Scientist: The target is the ribosomal processing cysteine protease Prp: MVEITYREIRNGFELKAEGHCRYAEKGKDIACAGVSTLIVALAKTLEENENKLKIPALIIVEDGYALICAYPKKRYYKEIASAFETVKQGVSWLSEEFEKNVKKLF

The starting nanobody, numbered sequentially along its chain, is: QVQLQESGGGLVQAGGSLRLSCAASGRISSNFLMGWFRQAPGKEREFVTAIFWRFGTTNYADSVKGRFTISRDNAKNTAYLQMNSLKPEDTAVYYCAGNDVDRGPYEEDIAYWGQGTQVTVSS

Predicted structure:
């Protein structure tokens, strides 16, 4: 099972994913592939928009562990928030469709 | 409780190199985030770099990318900052910082600070 947390932290946003998301069993881990895609998409979006952040985003993507923290500049707060909201919506959908594999904790 | 002991500062000519060290007391969690901030005279303290202990994942401010390298030695609970191609603009007090990774590297969330080490780069 992969557990996903999201929280608005002081001056920024945090998304965390923990649990095993392995592609070793083809077709059985569609939910984990979906989570991984959302995480990578958010990471790449933040890397492409680094100039809109107070500091470079903290991006950790490892087997069984992902953490993304972003601290947007004030004038870009809503834009960065929207990127996280898109991922939150994807996680919410995955948690409903694959409730045995994806747990939303936000 | 973690205490951070810094060393390695000094005076160097522009284009030169220095290596900073930051030793953590006791054993640190694999979820520990360690790194440096710096503060130039009359300026606010700014993020320089960080390393996540568990995976060795690094993060750098744009102003130091390609010139500074952070690394760690797990056996010594020590982080190192190799500073190459130093510029007068790098002159600052460098503060080692540590935090739980879930709190990130943003200054207002830092739990542990070192005493600070002066780095001076002359032209």
């Amino acid at each position: 099972m992969v557990e996903i947390t999201y929280r608005e932290i002081r001056n920024g946003f945090e998304l965390k994913a923990e649990g095993h998301c392995r592609y070793a069993e083809k077709g059985k881990d569609i939910a984990c592939a979906g989570v991984s895609t959302l995480i990578v998409a958010l990471a790449k979006t933040l890397e492409e928009n680094e100039n809109k952040l107070k500091i470079p985003a903290l991006i950790i993507v490892e087997d069984g562990y992902a953490l993304i923290c972003a601290y947007p500049k004030k004038r870009y707060y809503k834009e960065i928030a929207s990127a996280f909201e898109t991922v939150k919506q994807g996680v919410s959908w995955l948690s409903e469709e694959f409730e045995k594999n994806v747990k939303k904790l936000f | 409780q973690v205490q951070l002991q810094e060393s390695g500062g000094g005076l160097v000519q522009a284009g030169g190199s220095l290596r900073l060290s930051c030793a953590a007391s006791g054993r640190i969690s694999s979820n520990f985030l360690m790194g440096w901030f710096r503060q130039a005279p009359g300026k606010e303290r700014e993020f320089v770099t960080a390393i996540f202990w568990r995976f060795g994942t690094t993060n750098y401010a744009d102003s130091v990318k390609g010139r500074f390298t952070i690394s760690r030695d797990n056996a010594k609970n020590t982080a190192y900052l190799q500073m190459n191609s130093l510029k007068p603009e790098d002159t600052a007090v460098y503060y080692c910082a540590g935090n739980d990774v879930d709190r990130g590297p943003y200054e207002e969330d830092i739990a542990y600070w070192g005493q600070g080490t002066q780095v001076t780069v002359s032209s």

Colleague: Every structure and effect on binding here is predicted by computation, not measured.

Scientist: Does V101I with D102S undermine what the starting nanobody does well?

Colleague: Yes, it weakens predicted binding. In CDR3, V101 rests against target L67, while D102 makes a backbone hydrogen bond to target R7 and a salt bridge to target K16. Serine lacks that charge, which may matter, but the design has no reliable pose to check. The start remains the baseline.

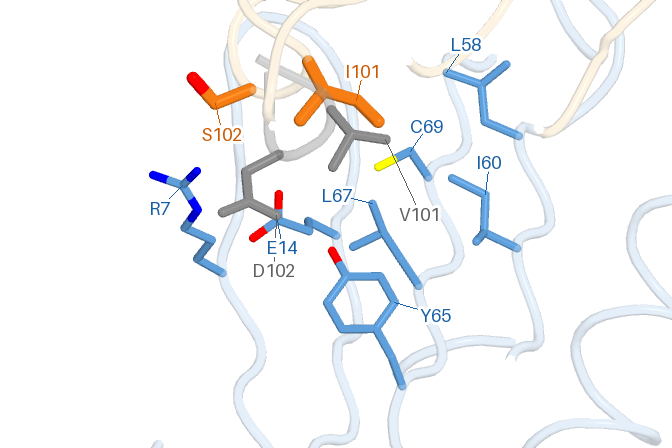
V101I and D102S near target R7, E14 and L67, with old side chains gray, new ones orange and target residues blue. Dashes in these pictures mark polar contacts in a single prediction; only those that persist from model to model count as bonds in the text.

Scientist: Would F52L, R54L and V101P tighten or loosen the grip?

Colleague: Loosen it greatly, by prediction, leaving the placement uncertain. In CDR2, F52 lies against target I60 and Y65, and R54 grazes that tyrosine. Leucine may cover this hydrophobic patch less well, and proline could distort CDR3.

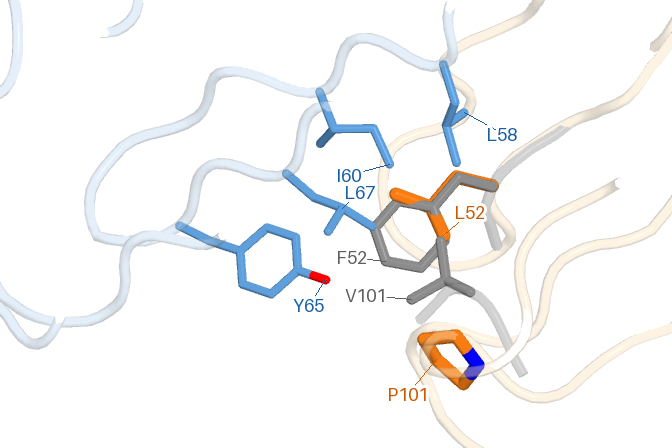
V101P and F52L, overlaid on the earlier pose, with target I60, Y65 and L67.

Scientist: What happens to binding with R54K, F55K and N59R?

Colleague: It is predicted to fall steeply, with no dependable pose. Binder F55 sits against target I60, E62 and Y65, and binder N59 hydrogen-bonds to the backbone of target P56. A charged lysine plausibly suits the ring's largely nonpolar site poorly.

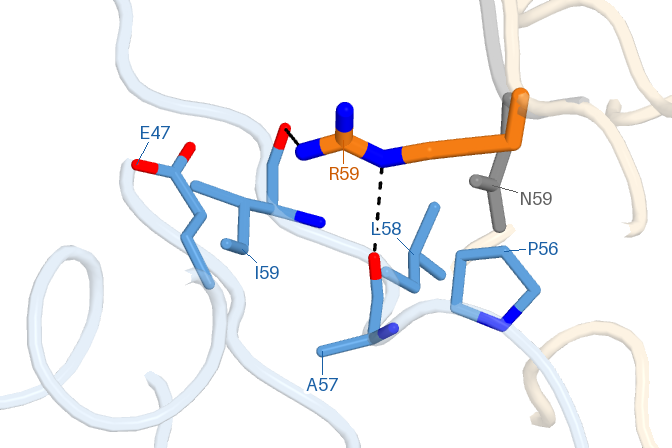
N59R beside target P56, A57 and L58.

Scientist: Are R54F, F55L and P105A likely to make the binder stickier?

Colleague: No, the prediction is far less sticky. Binder P105 nestles against target I55 and L58, so shrinking both it and F55 may thin two hydrophobic contacts. Without a trustworthy pose, that remains an inference.

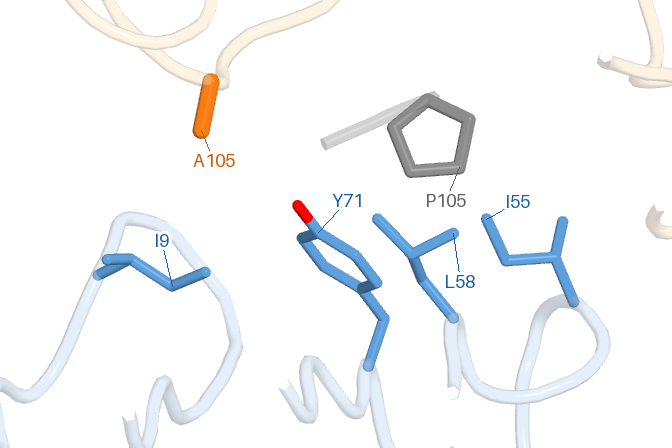
P105A, overlaid on the earlier pose, with target I55, L58 and Y71.

Scientist: Does V101I with E108L undermine the baseline?

Colleague: No, it builds on it in the predictions and becomes the new baseline. Binder I101 keeps the contact with target L67 using a larger hydrophobic side chain. L108 gives up glutamate's salt bridge to target R10 and hydrogen bond to target N11. Elsewhere, binder L33, P105 and Y106 pick up target L58, C69 and I55, respectively, which may compensate. Neither mutation earns sole credit, but D102S now looks the likelier cause of the first design's loss.

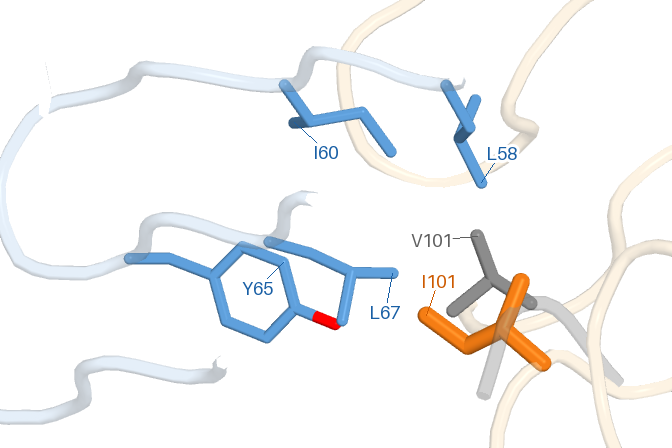
V101I among target L58, I60, Y65 and L67.

Scientist: Would F52G with T57V tighten or loosen the hold?

Colleague: The modelled hold loosens sharply, and no clear pose emerges. Glycine removes the ring covering target I60 and Y65, while valine lacks the hydroxyl that binder T57 can use to hydrogen-bond to target E62. Either loss could matter.

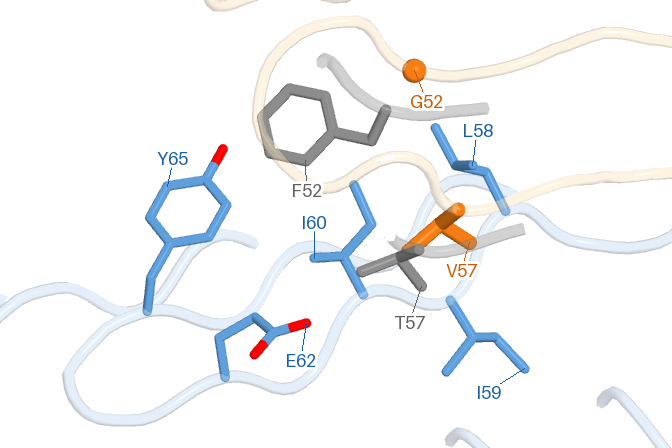
T57V and F52G near target I60, E62 and Y65.

Scientist: What happens to binding in the T57L, G104T design?

Colleague: It is expected to drop a long way, and the placement is unresolved. Leucine cannot supply threonine's hydrogen bond to target E62 either. Binder G104 only brushes target R7, but its flexibility may help shape CDR3.

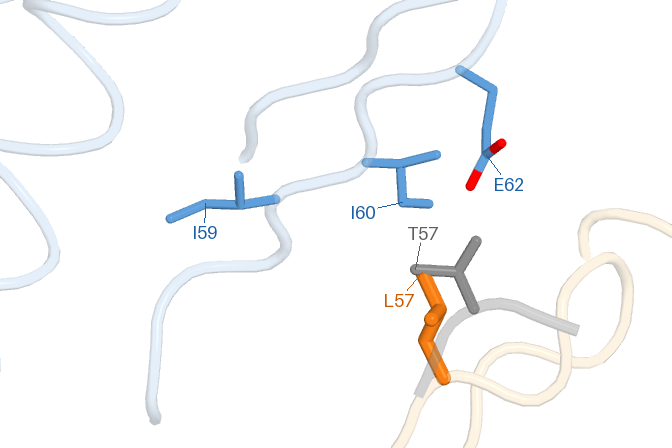
T57L beside target I59, I60 and E62.

Scientist: Are I101V, P105Y and L108E likely to make it stickier?

Colleague: No, predicted binding is about unchanged, so the baseline stays. Binder V101 still meets target L67, and E108 regains target R10 and N11. Y105 trades proline's packing against target L58 and C69 for a backbone hydrogen bond to target Y71, while binder Y106 loses target I55 and L58. Gains and losses seem to cancel.

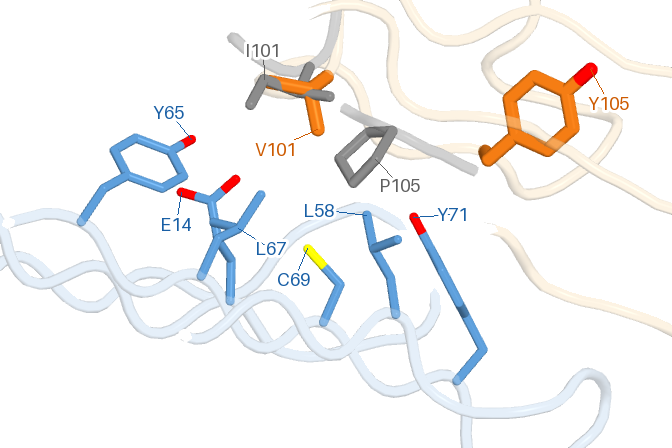
I101V and P105Y with target L58, L67, C69 and Y71.

Scientist: Does R54M with D109Y undermine what the baseline does well?

Colleague: Yes, severely, in a prediction that offers no firm pose. In the baseline, R54 leans on target Y65 and D109 forms a salt bridge with target R10. Tyrosine cannot preserve that charge pair, which may explain part of the loss.

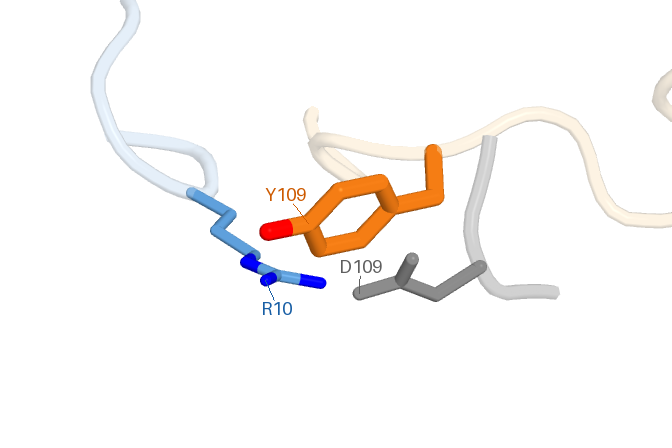
D109Y, overlaid on the earlier pose, with target R10.

Scientist: Would F52L, I101V and G104R tighten or loosen the grip?

Colleague: Loosen it greatly, as modelled, with the position left in doubt. Valine at binder 101 is tolerated in other designs, so suspicion falls on losing the ring against target I60 and Y65, or on crowding the loop near target R7 with arginine.

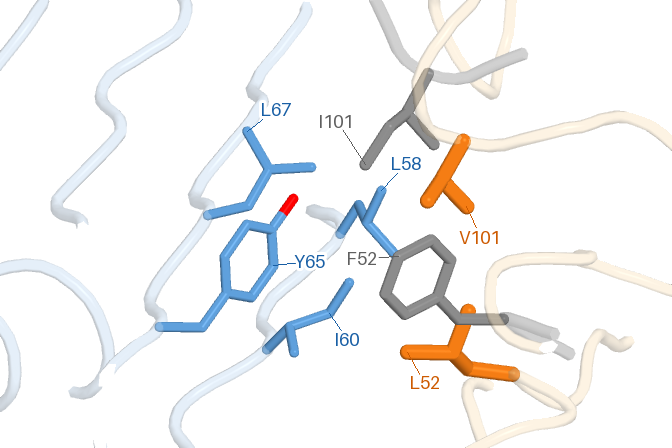
I101V and F52L near target I60, Y65 and L67.

Scientist: What happens to binding with L33I, T57I and Y106N?

Colleague: Computed binding goes far down, and the binder cannot be placed reliably. In CDR1, L33 touches target L58. Binder T57 meets target I60 and E62, and Y106 spans target I55, L58 and Y71. A small, polar asparagine probably covers less of that surface, though all three mutations alter contacting residues.

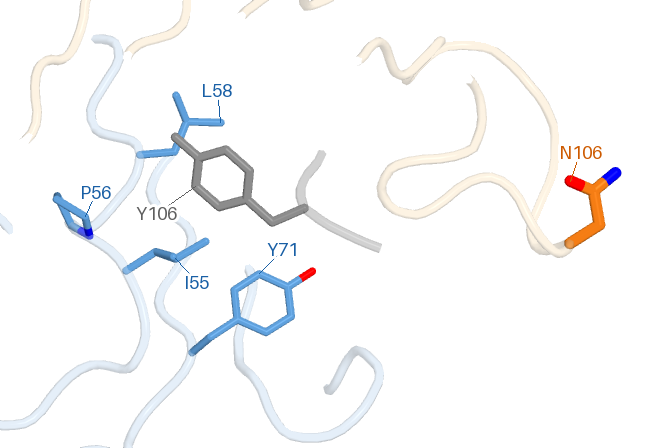
Y106N, overlaid on the earlier pose, with target I55, L58 and Y71.

Scientist: Is F52I with Y106V likely to make the nanobody stickier?

Colleague: No, it is predicted to be much less sticky. Smaller branched side chains replace the rings facing target I60 and Y65 on one side and target I55, L58 and Y71 on the other. They may lack the reach, but the pose is too uncertain to tell.

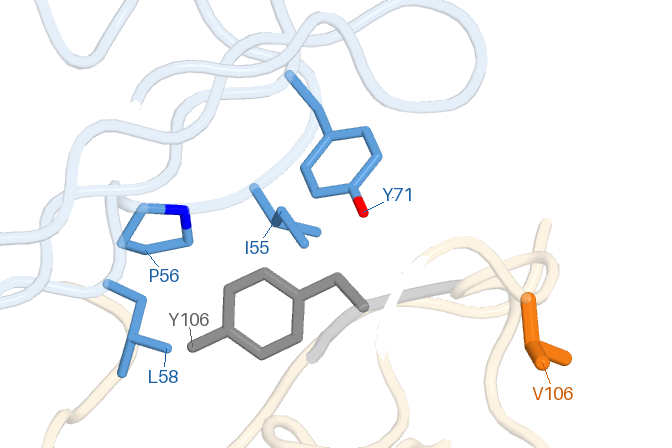
Y106V, overlaid on the earlier pose, with target I55, L58 and Y71.

Scientist: Does N59R with D109G undermine the baseline?

Colleague: Yes, predicted binding weakens. Binder R59 keeps the baseline's hydrogen bond to the backbone of target A57 and adds a salt bridge to target E50, but G109 forfeits the bridge to target R10. The pose shifts, separating binder F47 from target I55 and breaking D102's backbone bond to target R7. The new contacts apparently do not repay those losses.

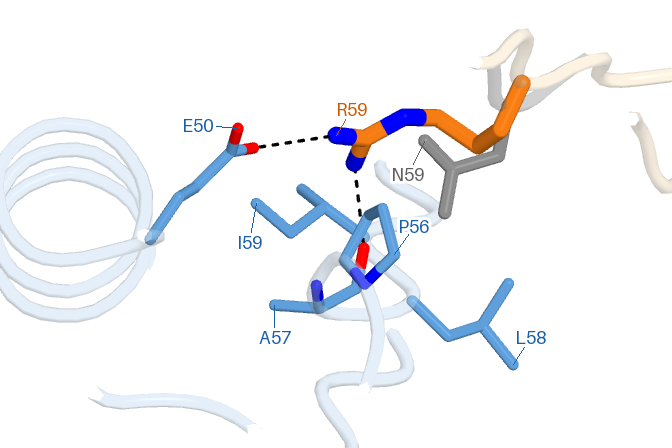
N59R with target E50, P56 and A57.

Scientist: Would N59W, P105Y and L108E tighten or loosen the hold?

Colleague: Tighten it, by prediction, and all three carry forward into the baseline. Binder W59 retains the hydrogen bond to target A57 and lays its broad ring against target L58 and I60. Y105 makes a backbone hydrogen bond to target Y71, and E108 recovers its salt bridge to target R10 and hydrogen bond to target N11. The earlier design with Y105 and E108 only kept pace, so W59, the retained I101, or both seem to make the difference.

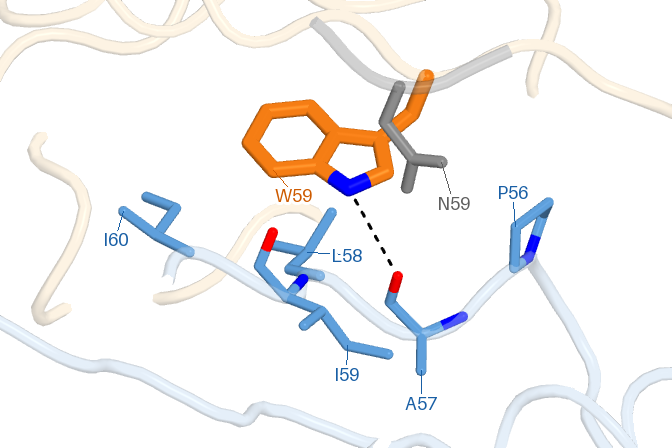
N59W beside target A57, L58 and I60.

Scientist: What happens to binding with F55Y, W59N and D102S?

Colleague: It is expected to fall sharply, with no convincing pose. The mutations add a hydroxyl near target I60, E62 and Y65, remove the tryptophan covering target L58 and I60, and take away the charge paired with target K16. Their effects cannot be separated.

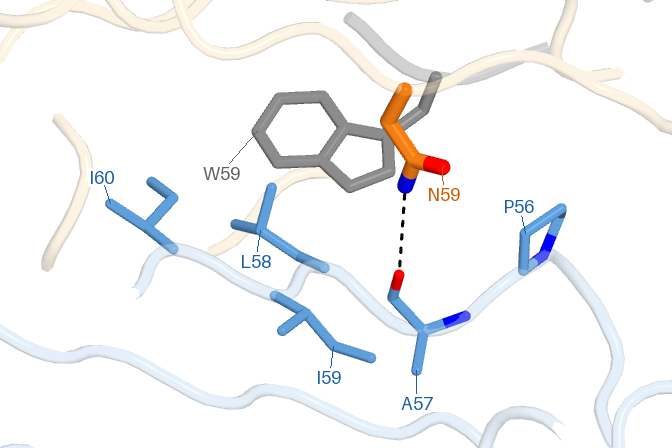
W59N near target A57, L58 and I60.

Scientist: Is F55L with Y105L likely to make it stickier?

Colleague: No, far less sticky in the prediction. Binder L55 still touches target I60 and E62 but loses target Y65. L105 swaps the backbone bond to target Y71 for packing against target I55 and L58, and binder R54 gains a salt bridge to target E62. Contact with the two target tyrosines may be important, though these modest changes do not fully explain so large a drop.

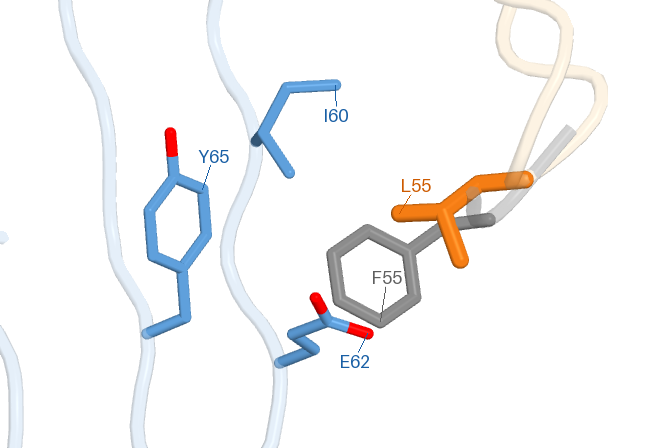
F55L with target I60, E62 and Y65.

Scientist: Do F55L, G104A and Y105I undermine the baseline?

Colleague: Yes, modelled binding suffers badly, and the placement is unclear. The same two rings disappear, putting contacts with target Y65 and Y71 at risk, and alanine may restrict a bend that binder G104 allows.

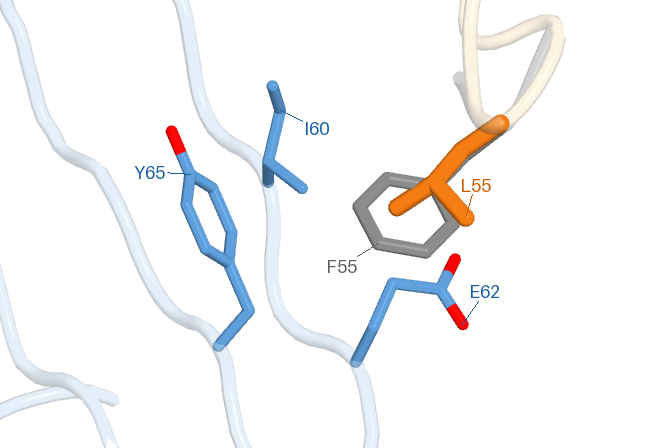
F55L, overlaid on the earlier pose, with target I60, E62 and Y65.

Scientist: Would F52Y, R103S and Y105R tighten or loosen the grip?

Colleague: The predicted grip is much looser, with no secure pose. Binder F52 rests on target I60, where a hydroxyl may be unwelcome. R103 only skims target R7 and Y71, and Y105 bonds to that tyrosine through the backbone, so those mutations might act through loop shape.

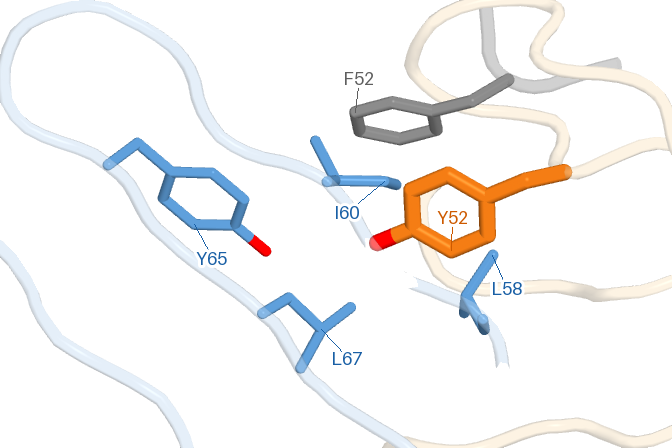
F52Y among target L58, I60, Y65 and L67.

Scientist: What happens to binding in the W53R, Y106Q design?

Colleague: It is predicted to go up, and both mutations are kept. Binder Y106 lies against target K54 and Y71. Glutamine preserves the Y71 contact and adds hydrogen bonds to target K54 and the backbone of target R10, so its flexible amide seems to suit this polar edge. Binder E108 gains a salt bridge to target K54 and loses its bond to target N11. Neither residue at binder 53 touches the target consistently, so contacts cannot explain any share it has.

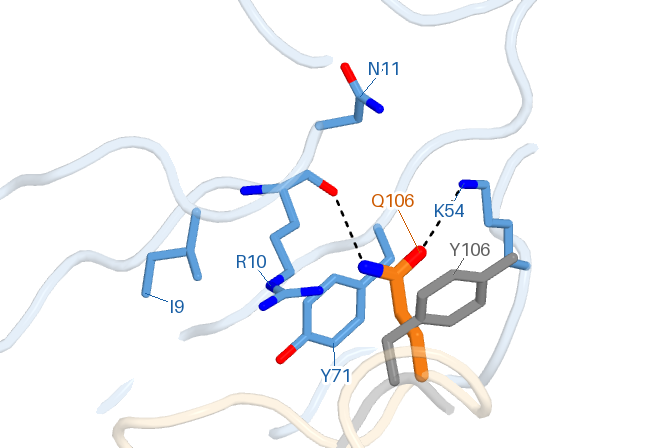
Y106Q with target R10, N11, K54 and Y71.

Scientist: Which design is best overall?

Colleague: That one, carrying W53R, N59W, V101I, P105Y and Y106Q. It is predicted to bind far better than the start, with a confidently modelled interface: QVQLQESGGGLVQAGGSLRLSCAASGRISSNFLMGWFRQAPGKEREFVTAIFRRFGTTWYADSVKGRFTISRDNAKNTAYLQMNSLKPEDTAVYYCAGNDIDRGYQEEDIAYWGQGTQVTVSS

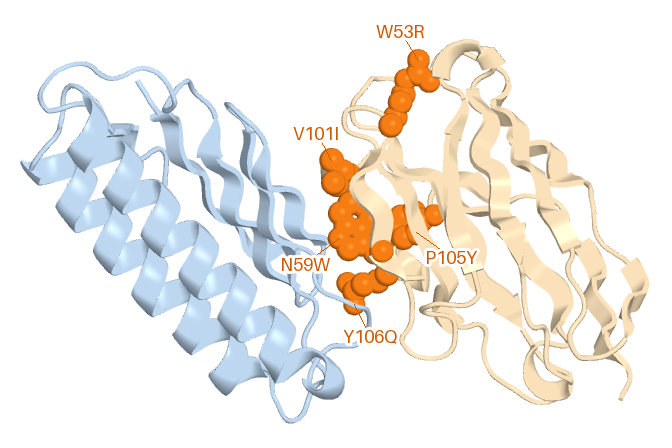
The whole final complex, with the target pale blue, the binder pale orange and side chains that differ from the start as orange spheres.

Scientist: So what does this target want from a binder?

Colleague: The predictions favor hydrophobic cover for target L58, I60, Y65 and L67, supplied by the binder's aromatic F52, F55 and W59, small T57 and aliphatic I101. Framework F47 covers target I55 and P56. Around that core, they favor acidic side chains at binder 102, 108 and 109, facing target K16, K54 and R10, respectively, along with tyrosine at 105 beside target Y71 and a hydrogen-bonding glutamine at 106.

They disfavor designs that replace binder F52, F55, T57 or G104, remove the charge from D102 or D109, or put short asparagine or valine at 106. Those mutations all come in combinations, so each is a warning rather than an isolated effect.